# Substitutions in a minibinder against a Corynebacterium DUF218 domain-containing protein

The target was a DUF218 domain-containing protein from Corynebacterium.

Target sequence: MPVLVLGARLRRGAVGPMLEARLAAALARYQAAPPGEKPTVVVSGKGEAPAMARWLAARGVPEEHLVVEAQAESTNENLENAYALLPRAGQWVVVTNGFHVWRTRLWIWHLRLPMRVVGAPTPGRRRPVTYAREALAVAHSSARIVWRRAAHTVRTVRAVRARAAAWSFPSPRWSGGVPRTPCRRPPRRSRPRPGALTPCAGSWGRRSSR

Starting binder sequence: QPPRSSVYEDPNGVVNLRRSNGTVVPFRKSEVDRVEADRDDDIIEVRFYDADGSELFILFFSDERVAEALMRIVESR

Here is the predicted structure of the unmutated complex.
């Protein structure tokens, strides 16, 4: 059961208190797992995910059990990109701060992902402001979901057409890139420059491409 | 039983990396434009980039042979 840790803004290039709380919850879950059942931990977020991985590695998570998802810039991208990296994993645990839990659940429901959300403690005395900000973010995410559902129909049709086009034109380079049959060029020229060997000669001298 | 990482490409161009905990990380070669490896004593960090130069994901290896096998497969387009 993979663990996904949602990224949060770094503070002066380092893991800040909110992100540290998420990483600590993920670490505790990793440490509680039996030795034969250690989960893969995916850390996700453009800019912050490498620092998140280093934080966990410094605390005993083997790097081979870490995956850095480095492109995501939003909650839905965190979820989509992480799921694409481990599509055979089954059920997931997603770690975020408690104030983000409902927005994350909304996206999981919309995307139909096999994920559960676990909240890490929200640090500091800014909890009321943070929850007010989250309420606005849920409203914004709801509007984005409506827009994405309309655009998803268009993109699904485009993606199917693009995939079909790609399969209709299989790359000849998958065979090692030398589709050289021996050239049969009759010498038709009585030109003064008869000596230029064409690249065709190189094709039959190079058979080790397979 | 000591778990081992391994890597293989299926006929559809999907690279499958099996980690020591049994997790499989699949990705398409066509989605990856460039890879860079950095060695720090005990760990090899492999960074994956798309055609726009954006960093897609990072994987870590303690076994140089597995990292080299993965990079060879990815670069063999």
């Amino acid at each position: 059961m993979p663990v996904l840790v949602l990224g949060a803004r770094l503070r002066r290039g380092a893991v800040g208190p909110m992100l540290e709380a998420r990483l600590a919850a993920a670490l505790a879950r990793y440490q509680a797992a039996p030795p034969g059942e250690k989960p893969t931990v995916v850390v996700s977020g453009k800019g912050e995910a490498p620092a998140m991985a280093r934080w966990l590695a410094a605390r005993g998570v083997p790097e081979e059990h870490l995956v850095v998802e480095a492109q995501a810039e939003s909650t839905n991208e965190n979820l989509e990109n992480a799921y694409a990296l481990l599509p055979r994993a089954g059920q997931w645990v997603v770690v975020t701060n408690g104030f983000h839990v409902w927005r994350t659940r909304l996206w999981i429901w919309h995307l139909r992902l096999p994920m559960r959300v676990v909240g890490a403690p929200t640090p500091g005395r800014r909890r009321p402001v943070t929850y007010a900000r989250e309420a606005l973010a849920v409203a914004h995410s709801s509007a984005r979901i409506v827009w994405r559902r309309a655009a998803h129909t268009v993109r699904t049709v485009r993606a199917v057409r693009a995939r079909a086009a790609a399969w209709s034109f299989p790359s000849p380079r998958w065979s090692g890139g030398v589709p050289r049959t021996p050239c049969r060029r009759p010498p038709r020229r009585s030109r003064p420059r008869p000596g230029a060997l064409t690249p065709c000669a190189g094709s039959w001298g190079r058979r080790s491409s397979r | 039983q000591p778990p081992r990482s391994s890597v293989y490409e299926d006929p559809n161009g999907v690279v499958n990396l099996r980690r020591s905990n049994g997790t499989v990380v699949p990705f398409r070669k066509s989605e990856v434009d460039r890879v860079e490896a950095d060695r720090d004593d005990d760990i090899i960090e492999v960074r994956f980039y798309d055609a726009d130069g954006s960093e897609l994901f990072i994987l870590f290896f303690s076994d140089e042979r597995v990292a080299e096998a993965l990079m060879r497969i990815v670069e063999s387009r």

All structures and binding outcomes described here were predicted by computer, not measured.

## 1. E55D + L59M

Binder Glu55, in a loop, rested against target Ala70, and Leu59, in strand 6, against target Val67. The pair was predicted to be neutral, so the starting design remained the current lead.

Met59 still met Val67, suggesting that another hydrophobic side chain could serve there. Asp55 traded its Ala70 contact for a backbone hydrogen bond to target Gln71.

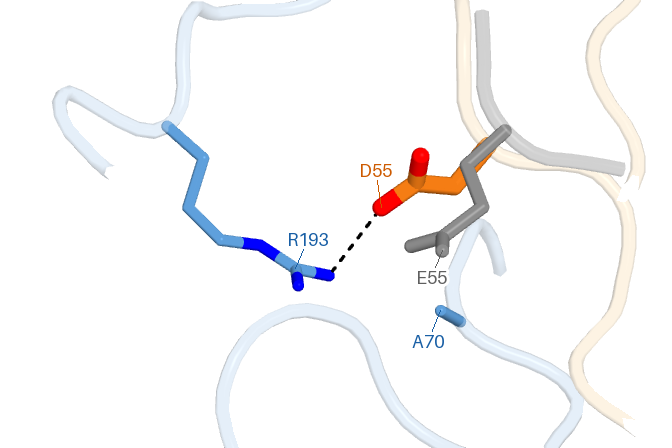
E55D beside target Ala70 and Arg193, with the old side chain gray, the new one orange and target residues blue. Only one of the repeated predictions is pictured each time, with dashes for its possible hydrogen bonds; the discussion ignores those that don't recur across predictions.

## 2. R19Y + S62H

Binder Arg19 formed a salt bridge with target Glu64, to which binder Ser62 was hydrogen-bonded. Predicted affinity was far lower.

Both new rings touched Glu64, but the salt bridge and the serine's side-chain bond disappeared, as did the bond from binder Ser5. Stripping polar partners from this carboxylate was probably costly.

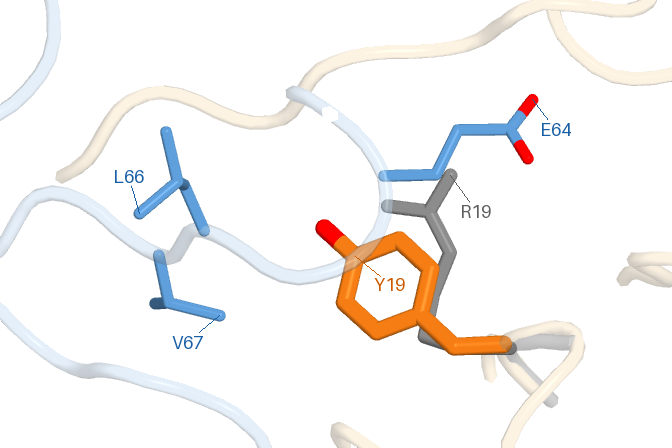
R19Y with target Glu64, Leu66 and Val67.

## 3. S54H + F60K

Binder Ser54 only grazed target Gln71, whereas Phe60, in strand 6, nestled against target Ala53, Glu63, Leu66 and Val68. The variant was expected to be a much weaker binder.

No reliable binding arrangement emerged. Putting a charged lysine on this largely hydrophobic patch was the likelier cause.

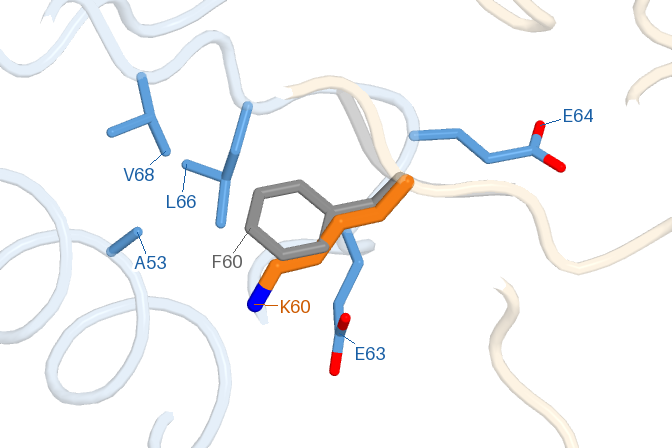
F60K with target Ala53, Glu63, Leu66 and Val68.

## 4. Y8Q + E55Y

Binder Tyr8 had no lasting target contact, and Glu55 touched target Ala70. These substitutions were predicted to impair binding.

Gln8 stayed off the target, while Tyr55 kept the Ala70 contact and added a backbone bond to target Gln71. The binder shifted, losing its Arg19 salt bridge and the backbone bond from Leu56 to Ala70. Trial 1 lost these too without a penalty, so the contacts left the decline unexplained.

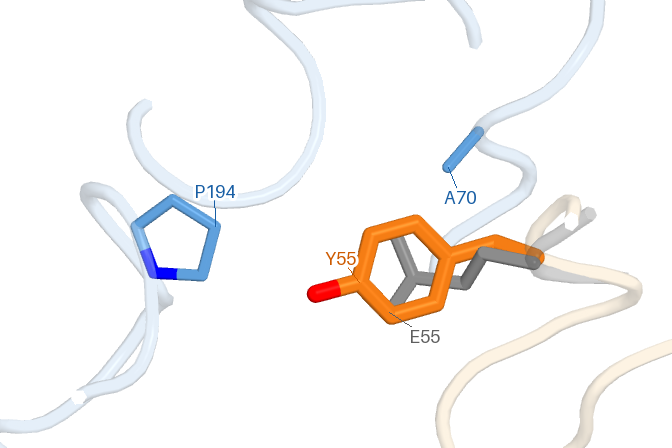
E55Y with target Ala70 and Pro194.

## 5. N21I + L59D

Binder Asn21 hydrogen-bonded to target Thr40 and the Lys38 backbone and leaned on His65, while binder Leu59 covered target Val67. The variant badly underperformed in silico.

Its placement on the target was uncertain. Isoleucine lacks asparagine's hydrogen-bonding amide, and aspartate would press a charge against valine, so either could have been responsible.

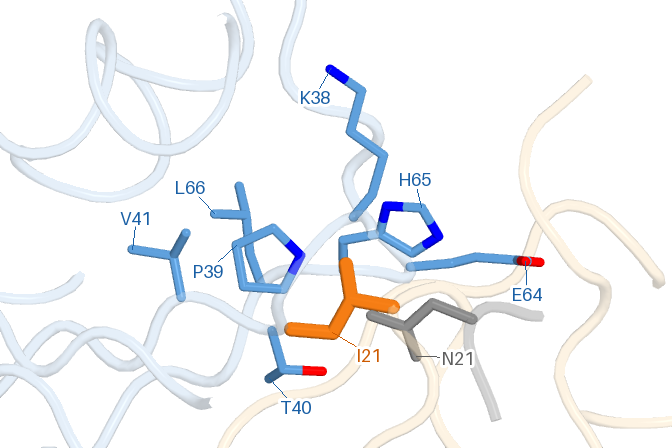
N21I with target Lys38, Thr40 and His65.

## 6. N16G + L56F

Binder Asn16, in strand 2, hydrogen-bonded to target Arg88, and the Leu56 backbone paired with target Ala70. Predicted affinity fell.

Phe56 preserved the pairing and reached target Gln71, but Gly16 lost hold of Arg88. That loss, or glycine's tendency to loosen strands, may have outweighed the added contact.

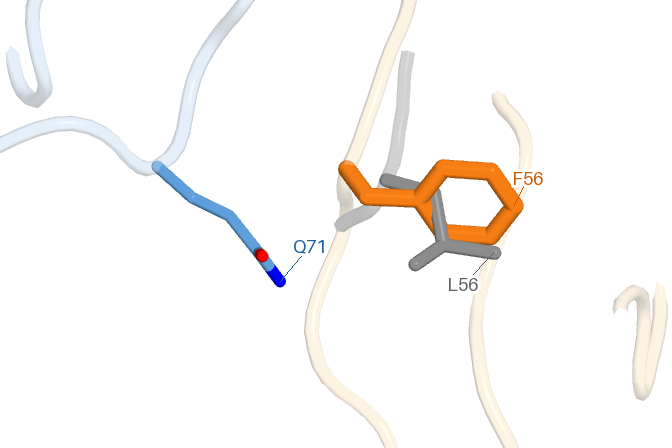
L56F beside target Gln71.

## 7. N16P + S20A

Binder Asn16 and Ser20 formed hydrogen bonds with target Arg88 and His65, respectively. Replacing them was predicted to be strongly deleterious.

The model could not place this variant with confidence. Neither new side chain can hydrogen-bond, and proline, which also lacks a backbone NH, may have disrupted strand 2.

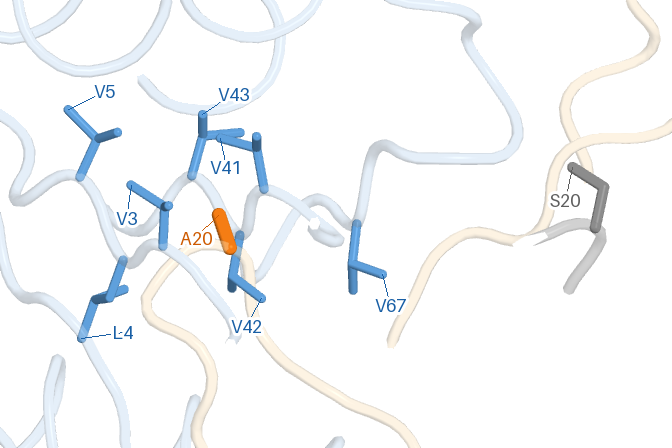
S20A with target Val41, Val42, Val43 and Val67.

## 8. N21D + F60H

Binder Asn21 engaged target Lys38, Thr40 and His65, and binder Phe60 lay on the patch around target Leu66 and Val68. The pair was predicted to impair binding severely.

No dependable complex formed in the model. Aspartate cannot donate hydrogen bonds as asparagine does, and histidine is smaller and more polar than phenylalanine, so similar shapes were apparently not enough.

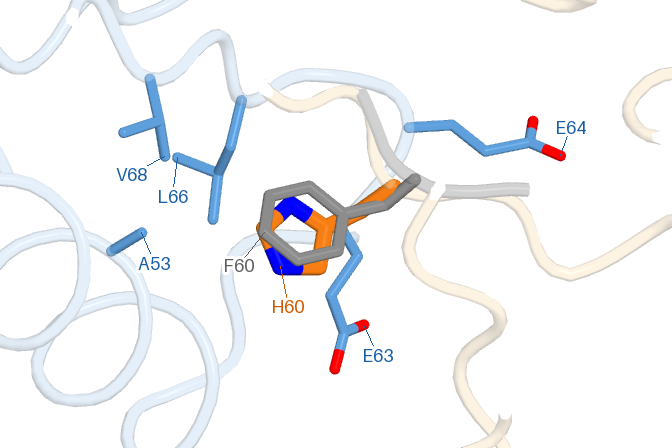
F60H with target Ala53, Glu63, Leu66 and Val68.

## 9. S20R + S62K

Binder Ser20 was hydrogen-bonded to target His65, and Ser62 to target Glu64. This variant underperformed the current lead in silico.

Arg20 formed a salt bridge with Glu64, but binder Arg19 lost its own, and Lys62 only brushed the target. Binder Asn21 also released the target Lys38 backbone. Extra positive charge seemed a poor substitute for short, well-placed hydrogen bonds.

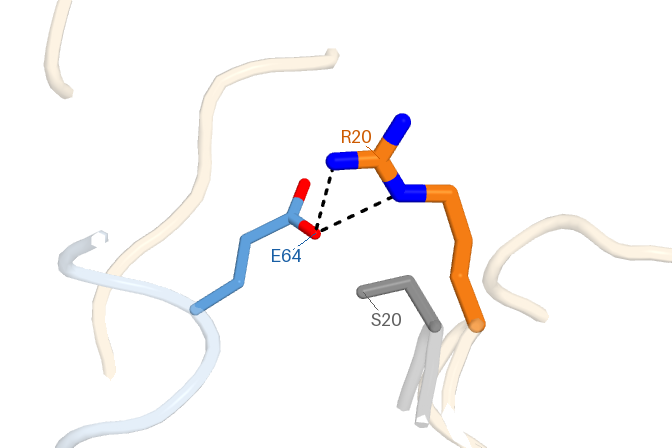
S20R beside target Glu64.

## 10. T23S + D50R

Binder Thr23, in strand 3, hydrogen-bonded to target Thr40 and sat against both it and Leu86. Binder Asp50 hydrogen-bonded to target Gln71. A weaker binder was expected from this pair.

Ser23 retained the bond but lost the packing, probably for want of threonine's methyl group. Arg50 found no stable partner, and the shifted binder lost contacts with target Ala70. Either substitution could have contributed.

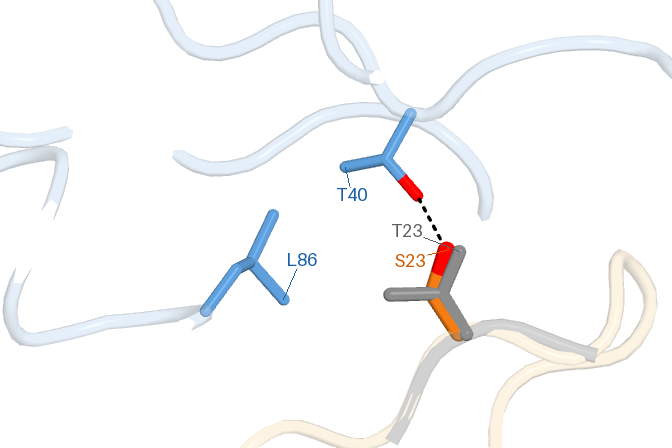
T23S with target Thr40 and Leu86.

## 11. S20I + L56V

Binder Ser20 bonded to target His65, and Leu56 paired with the target Ala70 backbone. Predicted affinity was essentially unchanged, and the lead was retained.

Ile20 leaned on target Glu64, Val56 only skimmed the target strand, and binder Val25 gained contact with target Leu85. New packing may have offset the lost polar contacts, including the salt bridge from binder Arg19.

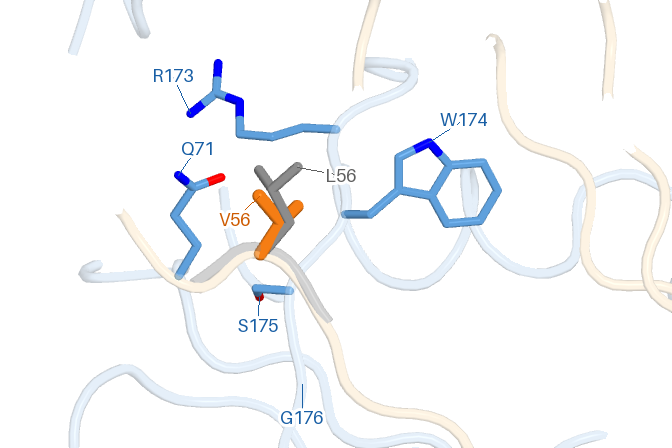
L56V with target Gln71, Arg173 and Trp174.

## 12. P11A + L56M

Binder Pro11 lay in a loop without persistent target contact, while Leu56 was backbone-bonded to target Ala70. The substitutions were predicted to improve binding, and this variant became the current lead.

Met56 kept that bond and reached target Gln71, which also gained a hydrogen bond from binder Ser54. Flexible methionine may have fitted well here. However, Phe56 had also reached Gln71 in a poorer variant, and Ala11, though still off the target, could have helped indirectly.

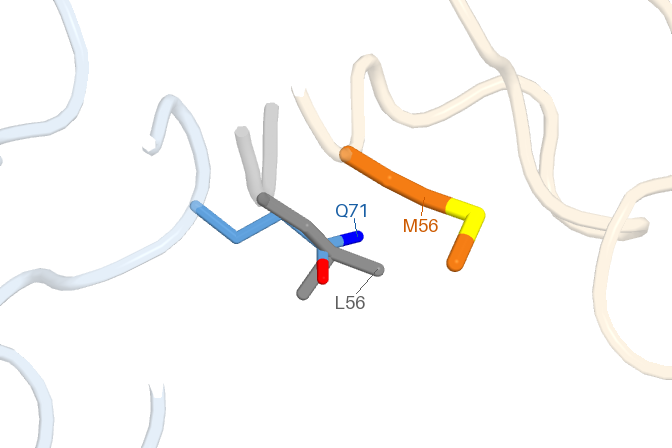
L56M beside target Gln71.

## 13. D33Y + I43A

Binder Asp33, in strand 4, had no consistent target partner, and Ile43, in strand 5, touched target Glu63. In silico, the variant performed about as well as the current lead, which stayed in place.

Tyr33 met target Arg191, while the smaller Ala43 nearly lost Glu63. These effects may have cancelled, or neither mattered much.

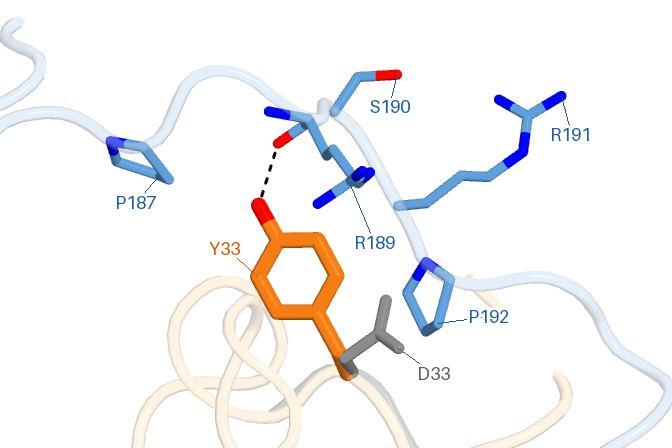
D33Y with target Arg189, Ser190 and Arg191.

## 14. S54G + L59K

In the current lead, binder Ser54 hydrogen-bonded to target Gln71, and Leu59 rested on target Val67. Predicted affinity dropped sharply.

No convincing docked structure was obtained. Glycine removed a hydroxyl, but lysine was the stronger suspect: both charges tried opposite Val67 accompanied large predicted losses, whereas methionine was tolerated.

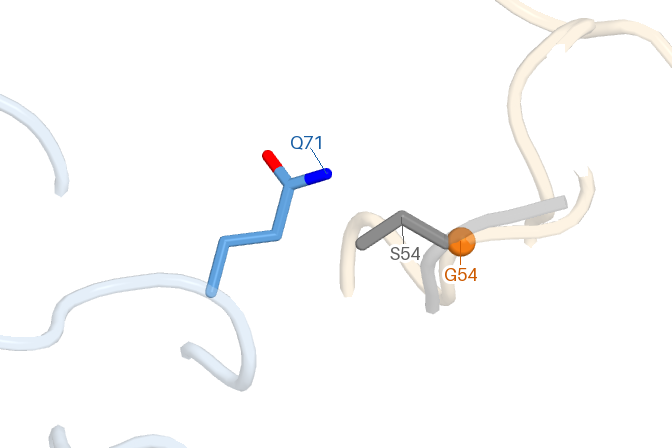
S54G beside target Gln71.

## 15. S5R + S54E

Binder loop residues Ser5 and Ser54 hydrogen-bonded to target Glu64 and Gln71, respectively. The pair was predicted to be neutral and was not carried forward.

Arg5 made no lasting contact, while Glu54 formed a salt bridge with target Lys46. Neither serine's bond appeared essential, although the new bridge may have compensated.

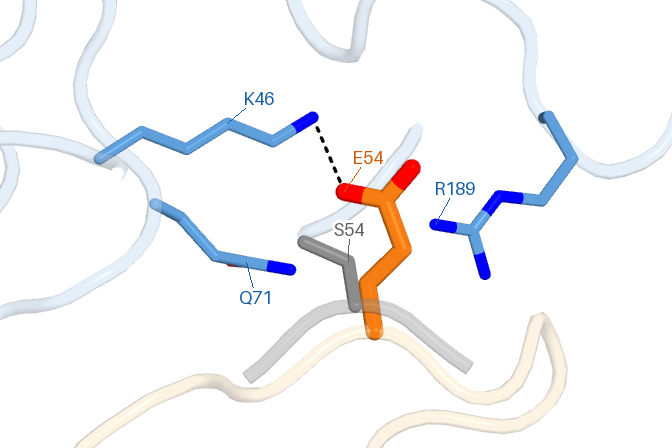
S54E with target Lys46, Gln71 and Arg189.

## 16. P26Q + E55L

Binder Pro26, in strand 3, lay against target Pro87, and Glu55 against target Ala70. This variant was expected to be a far stronger binder and became the current lead.

Gln26 formed a backbone hydrogen bond with target Leu85 and touched Pro87 and Arg88. Replacing proline supplied a backbone NH, which plausibly enabled that bond. Leu55 offered Ala70 an uncharged, hydrophobic neighbor, although neither substitution was tested alone. The binder's Ser20 and Ser54 lost their hydrogen bonds to the target, so the predicted gain did not require them.

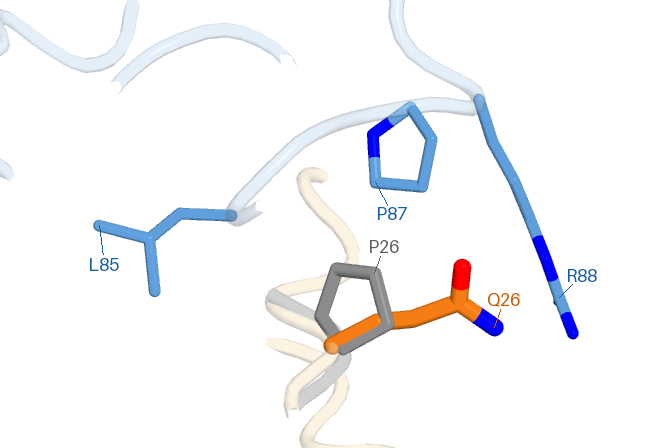
P26Q with target Leu85, Pro87 and Arg88.

## What the predictions favor

The best design carried P11A + P26Q + E55L + L56M. Its interface was modelled with confidence, and it far outperformed the starting design in silico.

Final binder sequence: QPPRSSVYEDANGVVNLRRSNGTVVQFRKSEVDRVEADRDDDIIEVRFYDADGSLMFILFFSDERVAEALMRIVESR

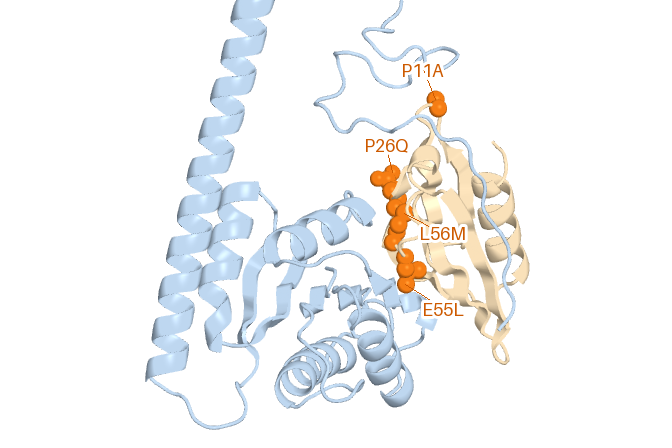
The final complex, with the target pale blue, the binder pale orange and the side chains that differ from the start as orange spheres.

The predictions favored a hydrophobic binder strand paired with the target's strand, through backbone bonds from Met56 to target Ala70 and from Ile58 to target Val68. Alongside, they favored leucine at binder position 55, leucine or methionine at 59 against target Val67, and phenylalanine at 60 against target Leu66 and Val68. At binder position 26, glutamine with a free backbone NH suited the target's Leu85 to Arg88 segment.

Compact polar binder residues completed the interface: Asn16 at target Arg88, Asn21 and Thr23 at target Thr40, Asp50 at target Gln71, and Ser62, supported by Arg19, at target Glu64.

Because substitutions came in pairs, individual blame remained an inference. Still, the predictions argued against charge at binder position 59, polar or charged residues at 60, glycine or proline at 16, replacing Asn21, and bulky side chains at 62.